# Editing a nanobody against an SRPBCC family protein

The target is an SRPBCC family protein from Alphaproteobacteria.

Target sequence: MTDAIQKTIEIKAPVERVWGALTDHEEFGAWFRVRLDGPFVVGGMSRGRMTYPGYENYPWDARVLVMDAPRLFAFEWPHIEAPDEDPDRAAWTRVEFRLEPTPAGTRLTVTESGFDALPPDRRVEFMRRNEGGWAIQLENIKAHVAG

Starting nanobody, numbered sequentially: QVQLQESGGGLVQAGGSLRLSCAASGGLSLFATMAWFRQAPGKAREFAAGISLSSDKTDYEDSVKGRFTISRDNAKNTMYLQMNSLKPEDTAVYYCAANTVWFGDGPIKEKTMEYWGKGTQVTVSS

Co-folded model of the target and the binder:
């Protein structure tokens, strides 16, 4: 509980469609608001730049851990305060998307874990940010798939 | 979808008071910072007041400092702007704005505010 964030959303689309939205790097970038330099490759680094207005100088860095189609997509990413911080000196958390088929479509669960690696004075703030951020992003991918 | 909705605008005599409300449909926990911007006729939209939702630190444009108070009520998912000692130059459309929680407390500038209400008119007559 104190180490993880978990949120679930129901999407009225087949698991294969939701999987595509998660794992095609251009689709991921559209709903997440990041421009990715290339496709996700297991064991490799995903890099890019945010597309949020005013935050275009913030980097995206993620190490891709799992792509078990169509059920599980996972990566780890760093927690930086400023866009010029060295991500190799930051604490990293694991993000996991799990897809389950339902009669009406797909249940998508995001879990982010590993916040206990952050210093205590930063852990509460980063968990608060990512709690709200994942709530927003689940609605964004749902809307992306519907459109 | 995240939505911000202002209310409480209207016509008031100089020296009077109004309280604006901004209701957030997903709750205030989705945002790092919220703010009021205002746009007088023929002018650019400008910052008036802001609040950090993690620390409750507030900031005010110099022309409203001491007269305007920004506050929030988490239970009602609402931010407020109490406007006292109103002047004709306070006449404007007042907009509620918020930035995403992802980036923490960032600068309160028009370009960094991702969410905007439609605005509420405040008219101060002499």

All structures and binding outcomes here are computer predictions, not measurements.

## V101R+Y115D

Does V101R+Y115D reduce binding to the target? Yes, it is predicted to reduce it sharply. In the binder's CDR3, Val101 rests against target Arg129 and Gly132, while Tyr115 grazes target Ile136. The candidate cannot be placed reliably, so its contacts are unknown. An arginine beside Arg129 might be repelled, but either edit could be responsible.

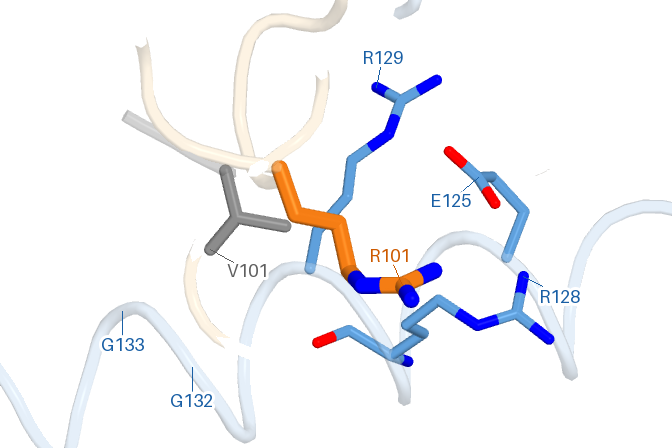
V101R laid onto the parent's pose near target Arg128, Arg129 and Gly132, with the old side chain gray, the new one orange and target residues blue. These views use one predicted model apiece and draw its polar contacts as dashes; the text goes by what most predictions agree on, which may be fewer bonds.

## F103D

What's F103D likely to do to binding? Likely diminish it greatly. Binder Phe103, in CDR3, nestles among target Met50, Tyr52, Tyr55 and Tyr58. With aspartate, no dependable pose emerges. This largely nonpolar patch probably cannot repay the cost of stripping water from a charged group.

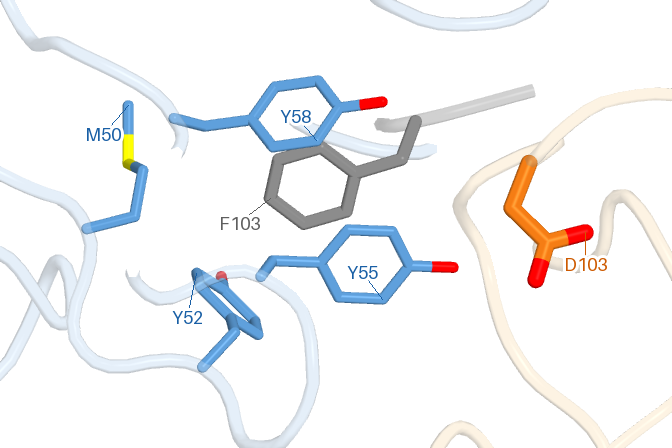
F103D laid onto the parent's pose among target Met50, Tyr52, Tyr55 and Tyr58.

## Y115K

Suppose Y115K were introduced into the binder. What would happen to its binding? It would probably weaken. Tyrosine brushes target Ile136, whereas lysine finds no lasting partner. Binder Gln1 gains a backbone hydrogen bond to target Glu139, but binder Trp102 leaves target Phe32, and binder Glu114 loses its salt bridge to target Arg33. Tyr115 may therefore help position CDR3.

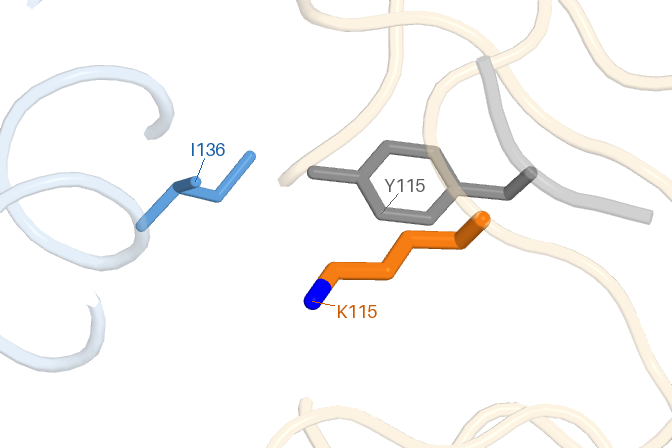
Y115K beside target Ile136.

## F103L

If the F103L variant were made, would it lose grip on the target? No, its predicted grip stays about the same. Leucine keeps target Met50, Tyr55 and Tyr58 but gives up Tyr52, which binder Val101 now touches. An aromatic ring thus seems dispensable if another hydrophobic side chain fits. The parent sequence, meaning the best design so far, keeps Phe103.

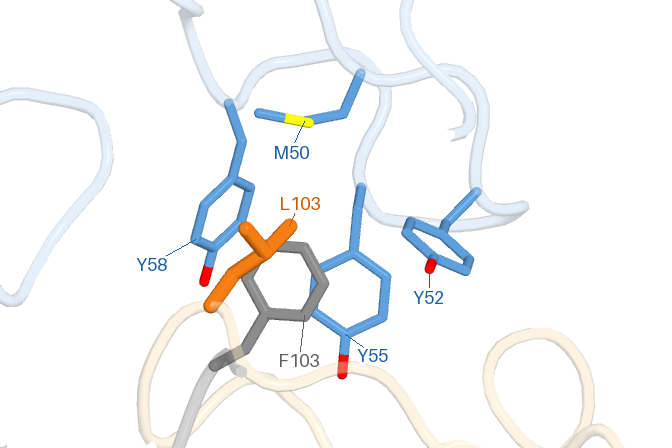
F103L among target Met50, Tyr52, Tyr55 and Tyr58.

## V101I

Does V101I reduce binding? No, it is predicted to increase it. Isoleucine retains valine's contacts with target Arg129 and Gly132 and also reaches Arg128. Its extra carbon plausibly covers more of this helix, where the arginines' hydrocarbon stems offer a nonpolar surface. This candidate becomes the parent sequence.

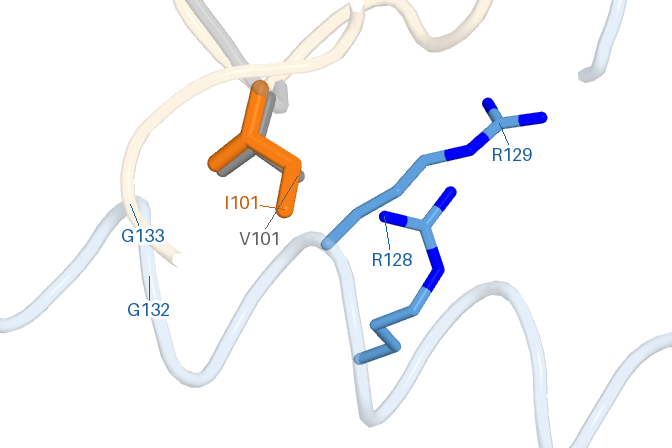
V101I against target Arg128, Arg129 and Gly132.

## G104L

What's G104L likely to do to binding? Likely enhance it. Binder Gly104 only skims target Arg129, while leucine lies against target Tyr55 and Tyr58. The pose also shifts: binder Ile101 meets target Tyr52, binder Thr100 hydrogen-bonds to target Arg33, and binder Ser54, in CDR2, touches target Arg128. Binder Leu30, in CDR1, leaves target Gly132 and Ile136. The gain could come from covering the tyrosines or from the new pose. G104L is carried forward.

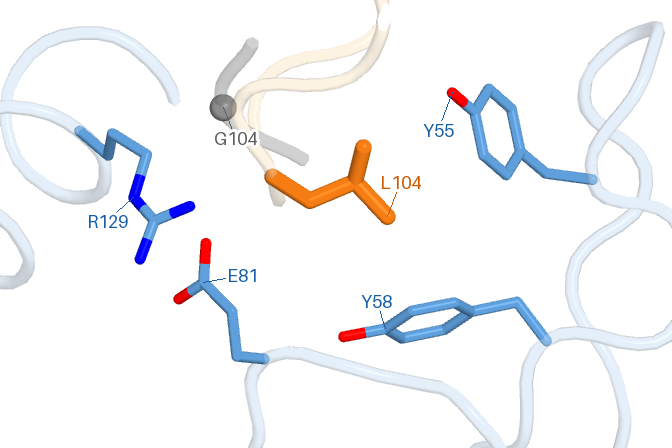
G104L near target Tyr55, Tyr58 and Arg129.

## L30N+L104G

Suppose L30N+L104G were introduced. What would happen to binding? Probably little change. Binder Leu30 now rests on target Glu139, whereas asparagine merely brushes Ile136. Glycine at 104 gives up close contact with the target tyrosines, and binder Trp102 loses a hydrogen bond to target Tyr52. The contacts do not explain why binding holds, which cautions against treating Leu104 as essential. Neither edit is kept.

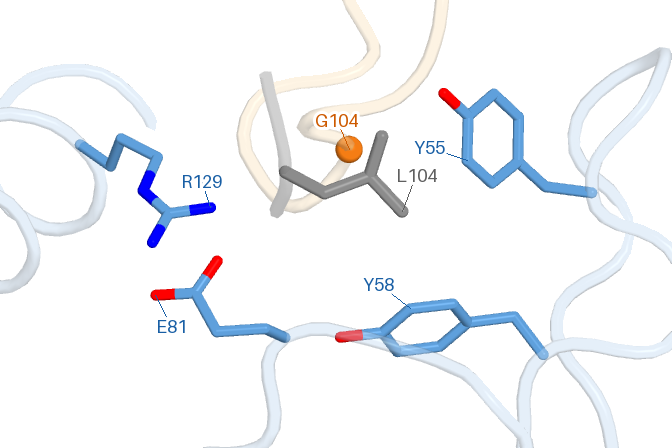
L104G near target Tyr55, Tyr58 and Arg129.

## T100S+L104V

If the T100S+L104V variant were made, would it lose grip? No, its grip is expected to tighten. At binder position 100, threonine's hydrogen bond to target Arg33 gives way to serine's contact with target Ile136. Val104 touches target Tyr55 and Tyr58, just as leucine does. The smaller side chains may let CDR3 settle more comfortably, though neither edit can be credited alone. Both enter the parent sequence.

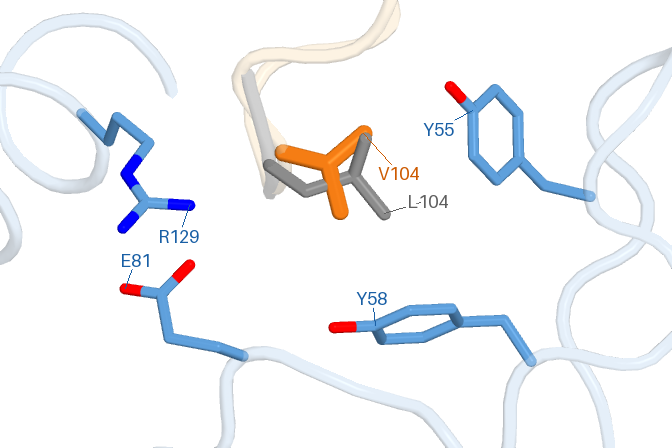
L104V near target Tyr55, Tyr58 and Arg129.

## S100G+G106W

Does S100G+G106W reduce binding? Yes, the predicted loss is large. Binder Ser100 sits against target Ile136, and binder Gly106 lightly touches target Tyr55. The candidate has no trustworthy pose. Glycine might loosen CDR3, or tryptophan might crowd it, and the pair leaves these possibilities unresolved.

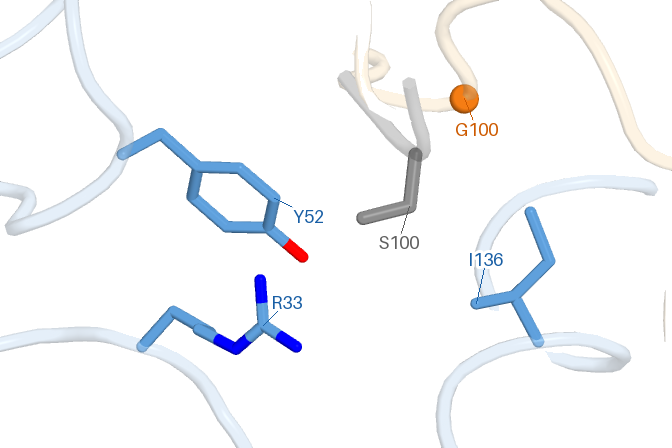
S100G near target Arg33, Tyr52 and Ile136.

## F103N

What's F103N likely to do to binding? Likely diminish it severely. Asparagine loses the binder's hold on target Tyr52, Tyr55 and Tyr58, only grazing Phe32, Met50, Ile80 and Arg129. The hydrogen bond from binder Trp102 to target Tyr52 disappears, as does the salt bridge from binder Asp105 to target Arg129. Since the similarly sized leucine is tolerated in an earlier parent, polarity looks like the problem, even without a charge.

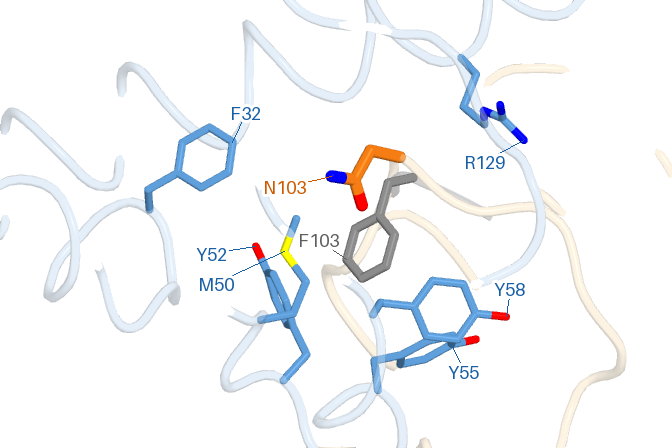
F103N near target Phe32, Met50, Tyr52, Tyr55 and Tyr58.

## G106A

Suppose G106A were introduced. What would happen to binding? Probably very little. Alanine, like glycine, makes only glancing contact with target Tyr55. Binder Asp105 loses its salt bridge to target Arg129, suggesting that this pairing is dispensable. The parent sequence keeps glycine.

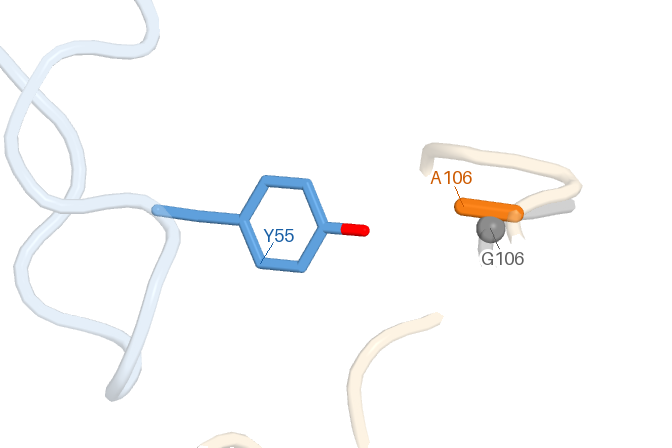
G106A beside target Tyr55.

## L30R+K111E

If the L30R+K111E variant were made, would it lose grip? No, its modelled grip is essentially unchanged. Arginine trades leucine's contact with target Glu139 for light touches on Ile136, Glu139 and Asn140. Binder position 111, in CDR3, skims target Pro53 and Gly54 with either charge. Both positions seem peripheral, and neither edit is retained.

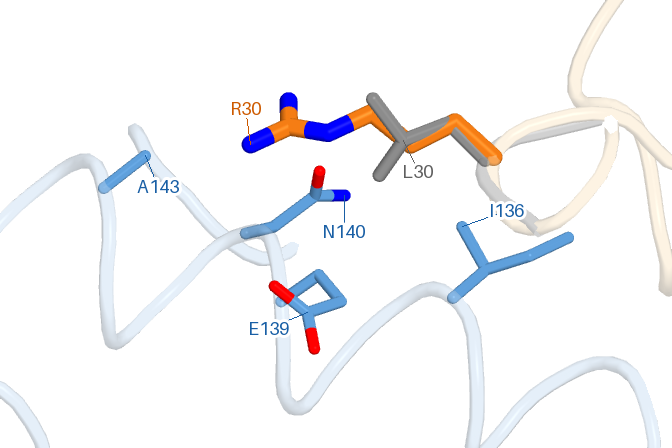
L30R near target Ile136, Glu139 and Asn140.

## L30E+F103I

Does L30E+F103I reduce binding? Yes, it is predicted to fall steeply. Glu30 leaves target Glu139, perhaps through repulsion, and just brushes Ile136. Ile103 keeps target Met50 but loses the tyrosines, and binder Trp102 rearranges, dropping its hydrogen bond to target Tyr52. Isoleucine branches closer to the backbone than leucine and may fit poorly, but the blame cannot be separated from L30E.

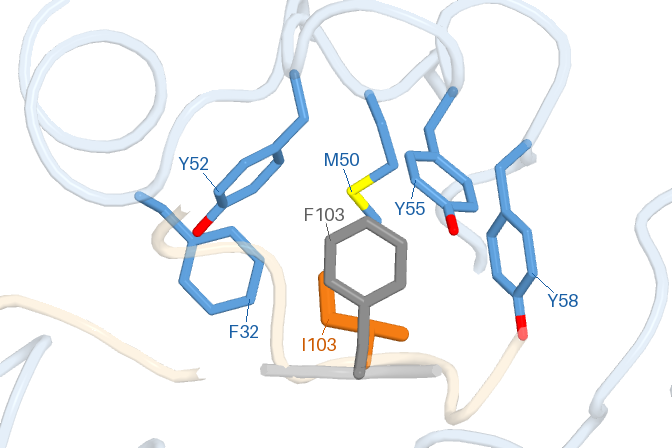
F103I near target Met50, Tyr52, Tyr55 and Tyr58.

## I101L

What's I101L likely to do to binding? Likely diminish it. In the current pose, both side chains lie against target Tyr52 and Tyr55, so the contacts do not explain the loss. Valine and isoleucine both branch next to the backbone, which may support a loop shape that leucine holds less well.

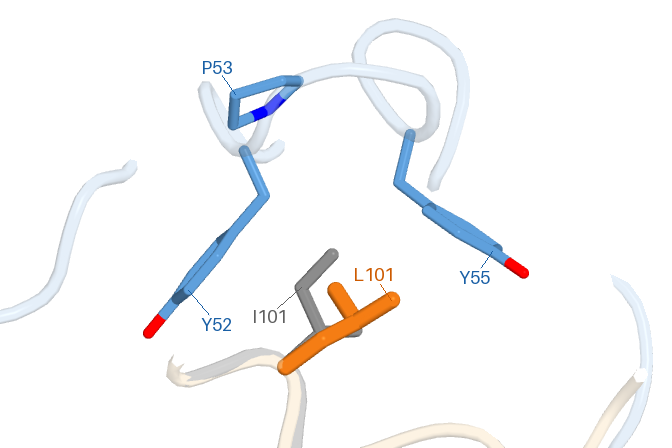
I101L beside target Tyr52, Pro53 and Tyr55.

## L30R+P107K

Suppose L30R+P107K were introduced. What would happen to binding? Probably little change at all. Arg30 turns leucine's contact with target Glu139 into a salt bridge, while binder position 107, in CDR3, has no steady partner as proline or lysine. A salt bridge at the rim may gain little because water competes for both charges. The parent sequence stands.

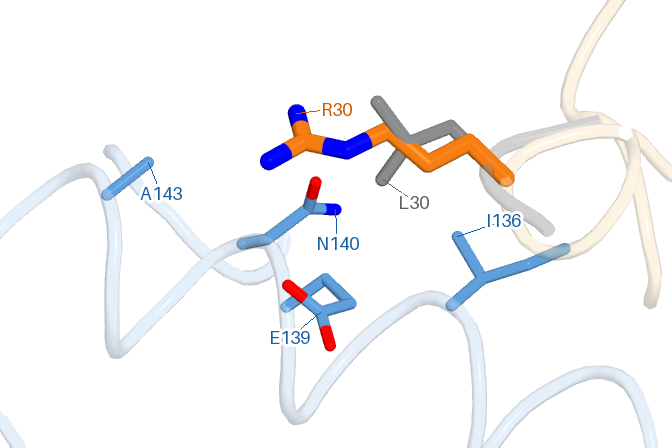
L30R near target Ile136, Glu139 and Asn140.

## I101R

If the I101R variant were made, would it lose grip? Yes, its predicted grip loosens greatly. Arginine keeps isoleucine's contacts with target Tyr52 and Tyr55 and even hydrogen-bonds to Tyr55. However, binder Trp102 loses target Phe32 and its hydrogen bond to Tyr52, while binder Phe103 shifts from target Tyr52 toward Phe32 and Trp77. The long, charged side chain seems to displace its neighbours, costing more than the new bond returns.

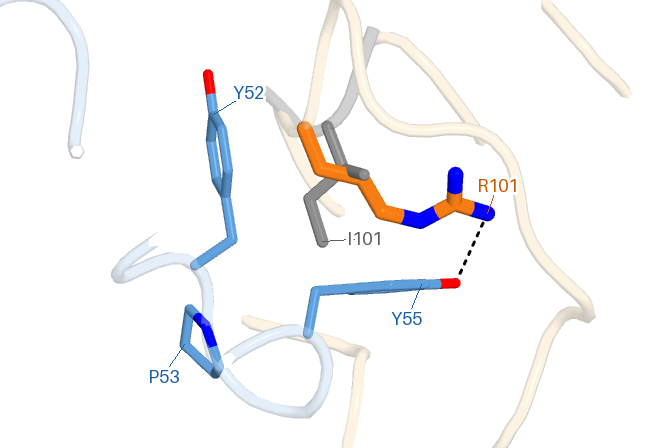
I101R beside target Tyr52, Pro53 and Tyr55.

## What this target wants

The best design carries T100S+V101I+G104V and is predicted to bind far better than the starting nanobody.

Final sequence: QVQLQESGGGLVQAGGSLRLSCAASGGLSLFATMAWFRQAPGKAREFAAGISLSSDKTDYEDSVKGRFTISRDNAKNTMYLQMNSLKPEDTAVYYCAANSIWFVDGPIKEKTMEYWGKGTQVTVSS

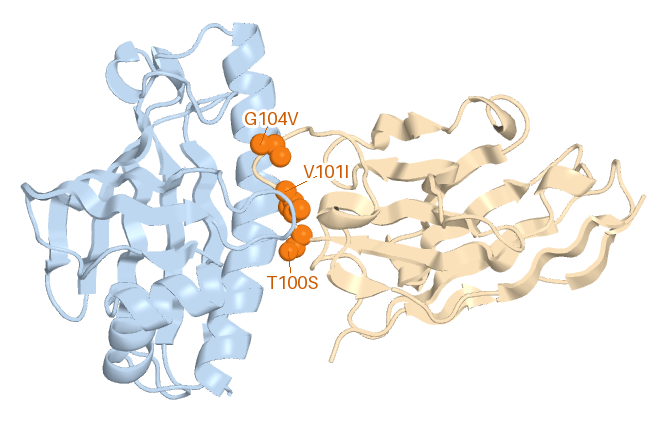
The final complex, with the target pale blue, the binder pale orange and side chains that differ from the start as orange spheres.

The predictions favor a hydrophobic stretch at binder positions 101 to 104, set against target Met50, Tyr52, Tyr55 and Tyr58. Position 101 does best with isoleucine. Position 103 suits phenylalanine or, in the starting design, leucine. Position 104 does well with valine, alongside a small serine at 100 that touches target Ile136. Trp102, never edited, contacts target Phe32, Asn130 and Gly133 and hydrogen-bonds to Tyr52.

Around this core, binder Ser54 and Ser55 meet target Arg128, binder Asp105 pairs with target Arg128 and Arg129 despite nearby Glu125, and binder Glu114 pairs with target Arg33. Candidates that add or reverse charges at binder positions 30, 107 and 111 show no predicted gain.

The predictions argue against polar residues at binder position 103, leucine or arginine at 101, and lysine at 115. They also disfavor S100G+G106W and L30E+F103I as pairs. A new hydrogen bond appears to be worth little if it disturbs the fit of Trp102 and Phe103.